# Antibody Fv design against a Bacteroidota cytokinin riboside 5'-monophosphate phosphoribohydrolase

Target sequence (residues carry no prefix): MLHIGIYCSASTHIDPLFRDSAIKLATWMGQQHLTLINGGSNQGLMAIMSRTIQEQGGHSIGVIPKNFKARGWFSPYTDETVFVDDLSERKDVIKERSDVLVAFPGGIGTLDEFFDAWASFNLGFHDKPILLVNINGFYDPLITFLDSLKTARFTHDFLPNPLTIVHSVDACIDYLSERMTRPA

Starting Fv (H: heavy, L: light, each numbered sequentially): VH: QVQLVESGGGSVQPGRSLRLSCEASGFKISDYDMHWVRQPPGKGLEWVSSITRYTGFIAYADSVKGRFTISRDNARNSLYLQMNSLRLEDTAFYYCAKEGSEGDSVLGELEYWGQGTLVTVSS VL: QSVLTQPPSASGTPGQRVTISCSGSSSDLDNNFVYWYQQLPGTAPKLLIYRDDQRPSGVPDRFSGSRSGTSASLAISGLRSEDEADYYCAAPLNKRNQPHVFGTGTKVTVL

Structure prediction before any mutation:
Amino acid sequence: MLHIGIYCSASTHIDPLFRDSAIKLATWMGQQHLTLINGGSNQGLMAIMSRTIQEQGGHSIGVIPKNFKARGWFSPYTDETVFVDDLSERKDVIKERSDVLVAFPGGIGTLDEFFDAWASFNLGFHDKPILLVNINGFYDPLITFLDSLKTARFTHDFLPNPLTIVHSVDACIDYLSERMTRPA
Amino acid sequence: QVQLVESGGGSVQPGRSLRLSCEASGFKISDYDMHWVRQPPGKGLEWVSSITRYTGFIAYADSVKGRFTISRDNARNSLYLQMNSLRLEDTAFYYCAKEGSEGDSVLGELEYWGQGTLVTVSS
Amino acid sequence: QSVLTQPPSASGTPGQRVTISCSGSSSDLDNNFVYWYQQLPGTAPKLLIYRDDQRPSGVPDRFSGSRSGTSASLAISGLRSEDEADYYCAAPLNKRNQPHVFGTGTKVTVL
């Protein structure tokens, strides 16, 4: 059973384009009986995806700092809840429990998780593939800046390259579908 | 302003059918989870059925499953409850309720309620 | 099926504080917020408190909610005759056949 870690926003009032894209991905994952692993927030795309996957027959795991539980900042739409001490442990648990790591459009927290996953892969701490989902060019400025890091020689091409960039939810689904048929 | 108006209630014999309607104004019903909740006269509230905004996922209370069908018509901005094989214990006021949404947050409150329509099932 | 238990009645004189309890199982309430509805005679329920202790716009601050474990409480300070109503606690549940549970209800009488 494929376990997919998804980094995404907990912000409210998200553009419907990103909401509709998140629903499409989570609907497909639920219909495939896949497992979602995320930060377990009761807000934003994070909450929407957890709810949608449960409604559609999938499994949802939330990884939540203990102090967020005391504040009620966690989703009731989790089949399993993992409580952790801080944000660093949260990132470690999501990486450990996931077969694939997916960065959906989001803010600073999403980028923190994405770069943690990529840097730790490059340093040999895990072997998980990483997918950046660039819906409607949302990540175009970031991708341009990342190219400049190579030009300025602040980084180089690591082999194997863990990162795949896709530009639509359909491409994200195609990528995940292909991995469902591969041996772990 | 948000308003929900139920209709279609009445008196029927056991085993018969009724169709309840709920016309919404001030919001699109497809954008919110919508619920039917009932209250037997002089008694408490009981959740009956819901349809969700994102996937249109439909849920029923065990007491009505197989007999009641929830649906919505986005063009008429209306919610429906088809009630078949009615029983004495289905006698209640039936309320249409809109679940709240603070942005895309999961809140769980039934923010707005209609005034209800009475269904009486008696021999 | 899940149940939230409330006292069937509570009473007070004008100006007094009345408290209504609501209790449920840990499986129903540990990870869920409690909310409260007011039902005036002959009317539909109205949202009074959400997320344990938050007031919607337009609800006077003499209504307050609180939570301790599997027990929730609604308090009415400065009781007024117009507060005479039925009060229901409720919780959203992650159950396909019962996504909401309502309390048994409390009739508040103003003496």

All structures and effects described here are model predictions, and none has been checked by experiment.

## 1. H:D104N and L:D30Q

With H:D104N and L:D30Q, predicted affinity is lower than for the starting Fv, which remains the working design. H:D104, in CDR-H3, packs against helix residue I48, while L:D30, in CDR-L1, only grazes F74. Both mutations exchange a negative charge for a neutral amide. The candidate has no reliable modelled pose, and the effects of the two cannot be separated.

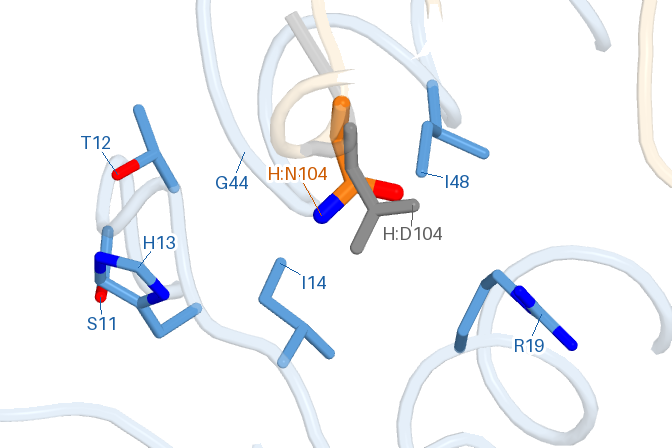
H:D104N near T12, H13, I14, G44 and I48, with the old side chain gray, the new one orange and target residues blue. Dashes in these pictures mark polar contacts in a single prediction; the text goes by what most predictions agree on, which may be fewer bonds.

## 2. H:S105V

The H:S105V candidate is predicted to bind more weakly and is dropped. H:S105 lies in CDR-H3, in slight contact with the target loop residues T12, N42 and Q43. Valine replaces its hydroxyl with a branched, nonpolar group. The resulting complex is too uncertain to show why this hurts.

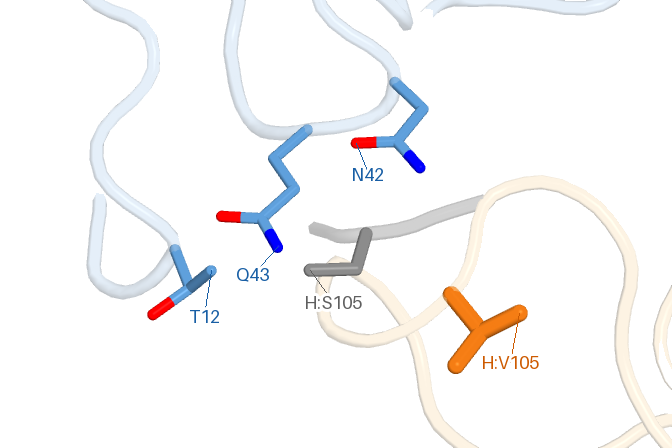
H:S105V beside T12, N42 and Q43.

## 3. H:V106F and L:N94K

Together, H:V106F and L:N94K give higher predicted affinity. H:V106 makes a backbone-to-backbone hydrogen bond with N42 and packs against Y77. Phenylalanine keeps both and also reaches A47, I48 and R51, so its ring plausibly covers a largely nonpolar helix surface that valine is too short to reach.

In CDR-L3, L:N94 hydrogen-bonds to Q54, whereas lysine lies against P76 and bonds to the T78 backbone. Nearby in the interface, H:D104 gains hydrogen bonds to the backbones of T12, I14 and G44. Either mutation could be responsible for the improvement, and both enter the working design.

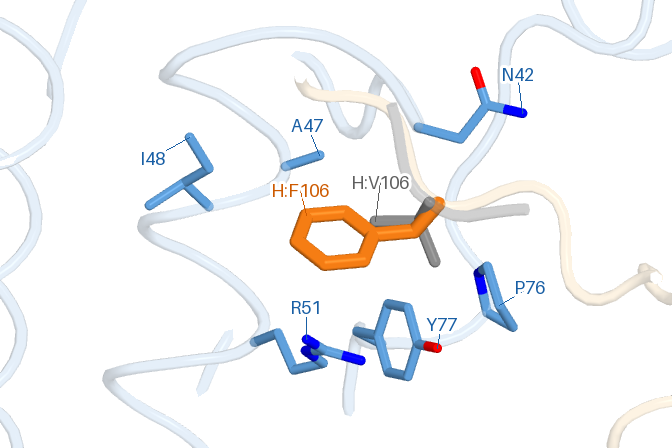
H:V106F among N42, A47, I48, R51 and Y77.

## 4. H:T55K and L:F33V

Predicted affinity is far lower with H:T55K and L:F33V, and neither is kept. H:T55, in CDR-H2, hydrogen-bonds to E55, and L:F33, in CDR-L1, rests against G72 and F74. Lysine complements the charge of E55 but may be too long for threonine's place, while valine offers less packing surface than a ring. With no dependable pose, both explanations remain guesses.

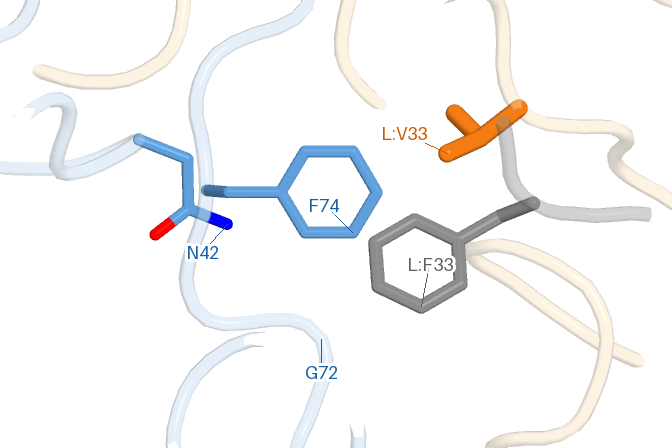
L:F33V near N42, G72 and F74.

## 5. H:F57W and L:R51H

Combining H:F57W with L:R51H leaves predicted affinity essentially unchanged. In CDR-H2, tryptophan preserves the packing of H:F57 against E55 and adds a hydrogen bond to that residue's backbone. In CDR-L2, arginine only brushes G72, and histidine similarly skims N42 and G72. H:E99 also gains a hydrogen bond to Y77. The added bonds bring no net benefit, so the working design stays as it is.

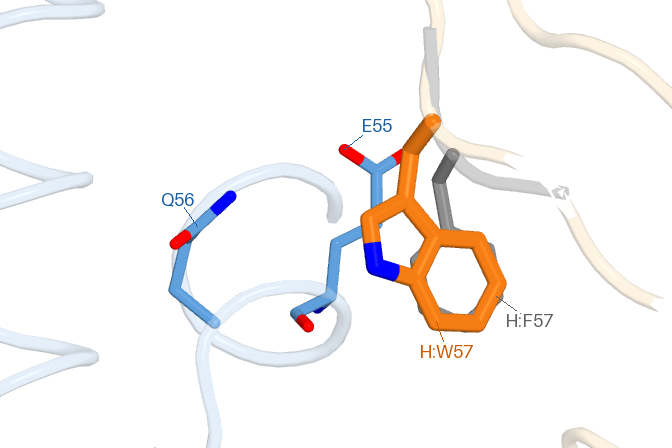
H:F57W next to E55 and Q56.

## 6. H:F57L

H:F57L makes predicted affinity much lower and is discarded. Leucine is still hydrophobic, but it lacks the flat face that phenylalanine lays against E55, and the model finds no convincing placement for this candidate. Since tryptophan is tolerated in candidate 5, the position seems to need an aromatic ring.

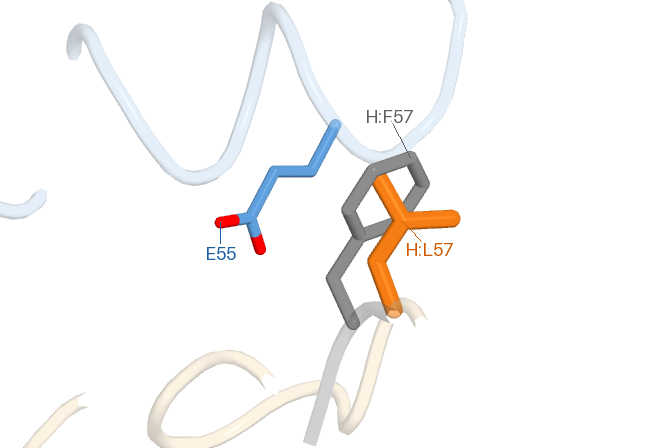
H:F57L beside E55.

## 7. H:E99V

With H:E99V, the Fv is predicted to bind far more weakly, so glutamate stays. H:E99, in CDR-H3, makes only marginal contact with Y77, and the valine complex cannot be modelled reliably. That contact hardly explains so large a loss. The carboxylate may support the loop's shape, or matter because it can bond to Y77, as in candidate 5.

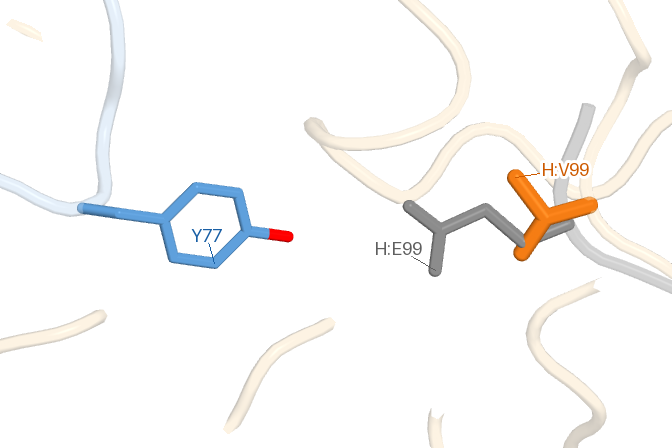
H:E99V near Y77, with the variant laid onto the earlier design's pose.

## 8. H:Y54F and H:F106V

The pair H:Y54F and H:F106V gives much lower predicted affinity and is not retained. H:Y54, in CDR-H2, packs against R19, I23 and I48, and phenylalanine removes only its hydroxyl. H:F106V restores the short side chain that did not reach A47, I48 or R51. Losing that packing is a plausible cause, but the pose is uncertain and the missing hydroxyl may also matter.

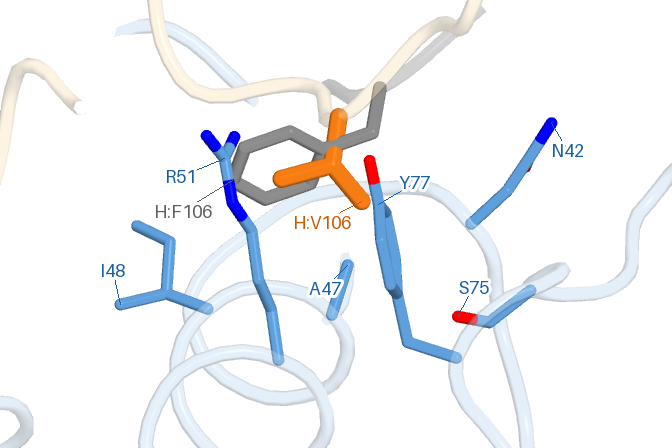
H:F106V among N42, A47, I48, R51 and Y77.

## 9. L:N32T and L:R96P

A candidate carrying L:N32T and L:R96P is predicted to bind more tightly and becomes the working design. At L:32, threonine touches F74 and P76 as lightly as asparagine does. In CDR-L3, L:R96 hydrogen-bonds to the Q54 backbone, while proline packs against Q54 instead and may stiffen the loop.

The wider interface shifts too. H:E99 bonds to Y77, L:F33 packs against P76, and L:R51 bonds to the G72 backbone. An unfavorable approach between the positive charges of H:R53 and target R51 disappears, though so do H:T52's packing against R51 and H:D104's backbone bond with T12. The gain cannot be assigned to either mutation alone.

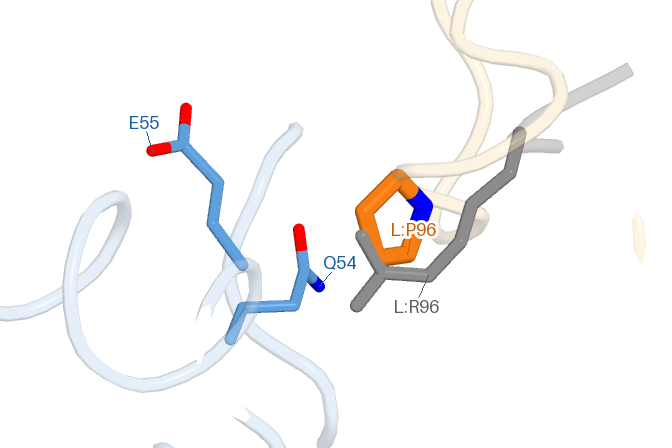
L:R96P next to Q54 and E55.

## 10. H:F57V and H:L107I

Predicted affinity is far lower for H:F57V with H:L107I, and both are set aside. Valine still packs against E55, and isoleucine, like leucine, packs against N42. The damage appears elsewhere: H:D104 loses its backbone bond with G44, L:N31 leaves the strand residues T81 and F83, and H:R53 again approaches target R51. The result fits a need for a ring at H:57, although H:L107I may contribute.

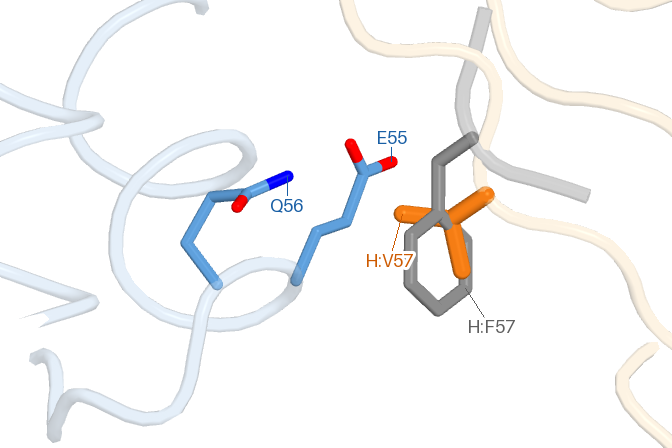
H:F57V beside E55 and Q56.

## 11. H:T55S and H:E99F

With H:T55S and H:E99F, the Fv is predicted to bind much more weakly, and the working design is unchanged. Both original residues make hydrogen bonds, H:T55 to E55 and H:E99 to Y77. Serine keeps a hydroxyl but loses a methyl, while phenylalanine cannot accept a bond as glutamate does. No trustworthy pose emerges, but candidate 7 makes the lost glutamate the likelier cause.

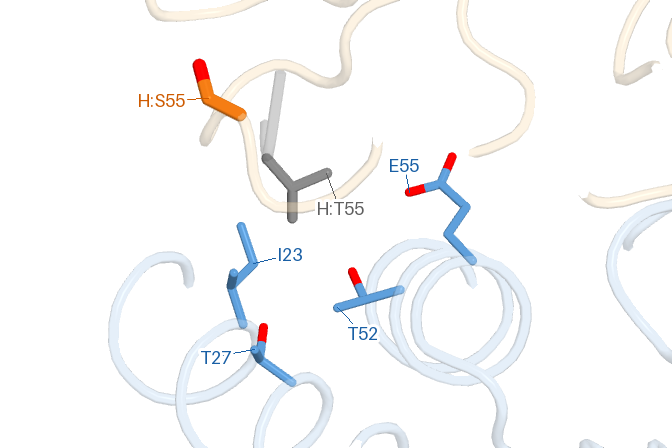
H:T55S near I23, T52 and E55.

## 12. H:D33E and H:E99W

H:D33E paired with H:E99W yields far lower predicted affinity, and neither goes forward. H:D33, in CDR-H1, forms a salt bridge with target R51, and glutamate keeps the charge on a longer side chain. Tryptophan puts a bulky ring in place of the carboxylate bonded to Y77. The binding mode is unresolved, and since losing H:E99 can be costly by itself, little can be concluded about H:D33E.

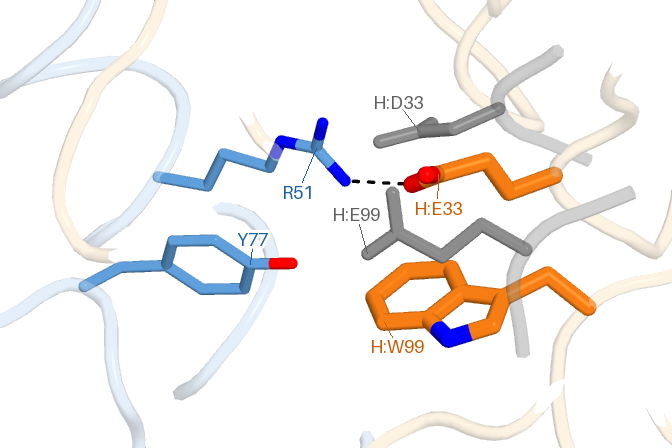
H:D33E and H:E99W with target R51 and Y77.

## 13. H:L107N and L:P92V

Predicted affinity is higher with H:L107N and L:P92V, and both join the working design. At H:107, asparagine replaces leucine's packing against N42 with a hydrogen bond, a natural match between two amides. In CDR-L3, valine packs against P76 and Y77 as proline does. H:D104 also gains packing against T12, and L:K94 a hydrogen bond to T78. The N42 bond is an appealing explanation, but neither mutation is tested alone.

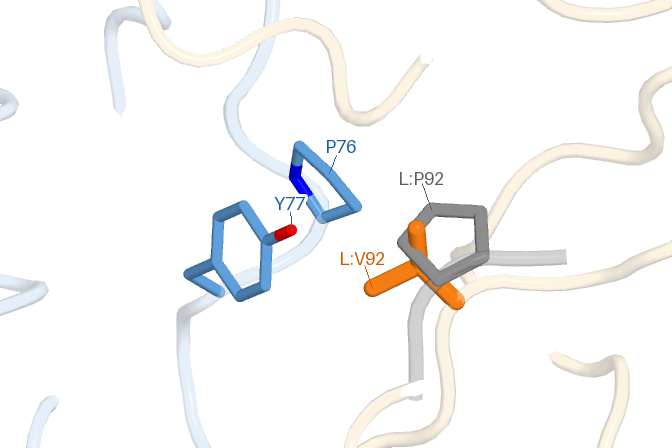
L:P92V against P76 and Y77.

## 14. H:S105I

The H:S105I candidate is predicted to bind more tightly and is adopted. Where serine only grazes T12, N42 and Q43, isoleucine packs against T12 and Q43, and H:E99 gains packing against Y77. Valine has the opposite effect in candidate 2, so hydrophobicity alone is not the explanation. Isoleucine's extra reach may be needed, or the intervening mutations, including those at H:106 and H:107, may have changed what fits here.

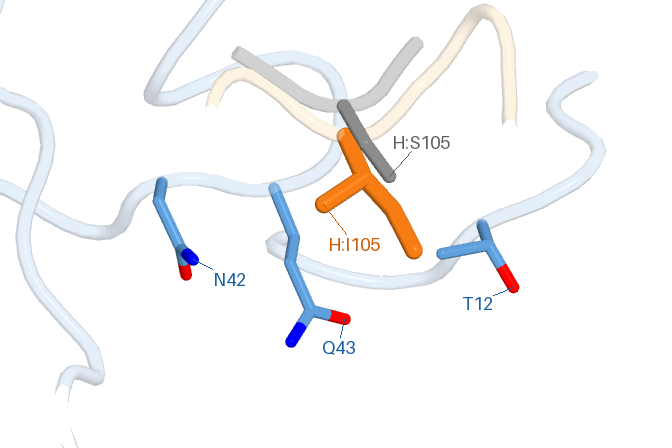
H:S105I beside T12, N42 and Q43.

## Final design and what the target favors

Candidate 14 is the best overall, with a confidently modelled interface and far higher predicted affinity than the starting Fv. It carries H:S105I, H:V106F, H:L107N, L:N32T, L:P92V, L:N94K and L:R96P.

Final sequences: VH: QVQLVESGGGSVQPGRSLRLSCEASGFKISDYDMHWVRQPPGKGLEWVSSITRYTGFIAYADSVKGRFTISRDNARNSLYLQMNSLRLEDTAFYYCAKEGSEGDIFNGELEYWGQGTLVTVSS VL: QSVLTQPPSASGTPGQRVTISCSGSSSDLDNTFVYWYQQLPGTAPKLLIYRDDQRPSGVPDRFSGSRSGTSASLAISGLRSEDEADYYCAAVLKKPNQPHVFGTGTKVTVL

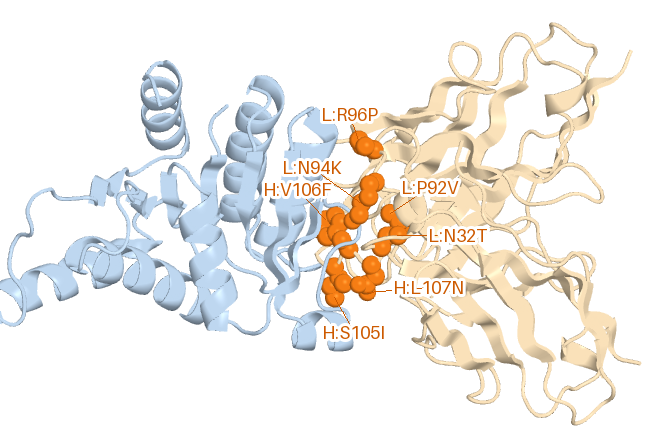
The whole final complex, with the target pale blue, the binder pale orange and side chains that differ from the start as orange spheres.

The predictions favor a CDR-H3 that combines packing with well-placed polar groups. Aspartate at H:104 bonds to the H13 and G44 backbones, and isoleucine at H:105 covers T12 and Q43. Phenylalanine at H:106 spans A47, I48 and Y77 while its backbone bonds to N42, which also pairs with asparagine at H:107. Glutamate at H:99 engages Y77.

Along the target's helices, the favored arrangement has H:D33 paired with R51, H:Y54 against R19, I23 and I48, hydroxyls at H:52 and H:55 bonded to E55, and an aromatic ring at H:57. On the light chain, it uses nonpolar packing from L:F33, L:V92 and L:P96 against F74, P76, Y77 and Q54, with hydrogen bonds from L:R51, L:K94 and L:H100 to the loop running from G72 to T78. Many of these preferences rest on paired mutations or on modelled contacts alone.

The predictions argue most clearly against hydrophobic replacements for H:E99 and aliphatic ones for H:F57. Shrinking H:F106 or L:F33, or changing H:T55 or H:D104, also looks risky, though each is tried only in combination. H:R53 sits near target R51 again in the final design, a like-charge contact that is probably worth avoiding but that no mutation tests directly.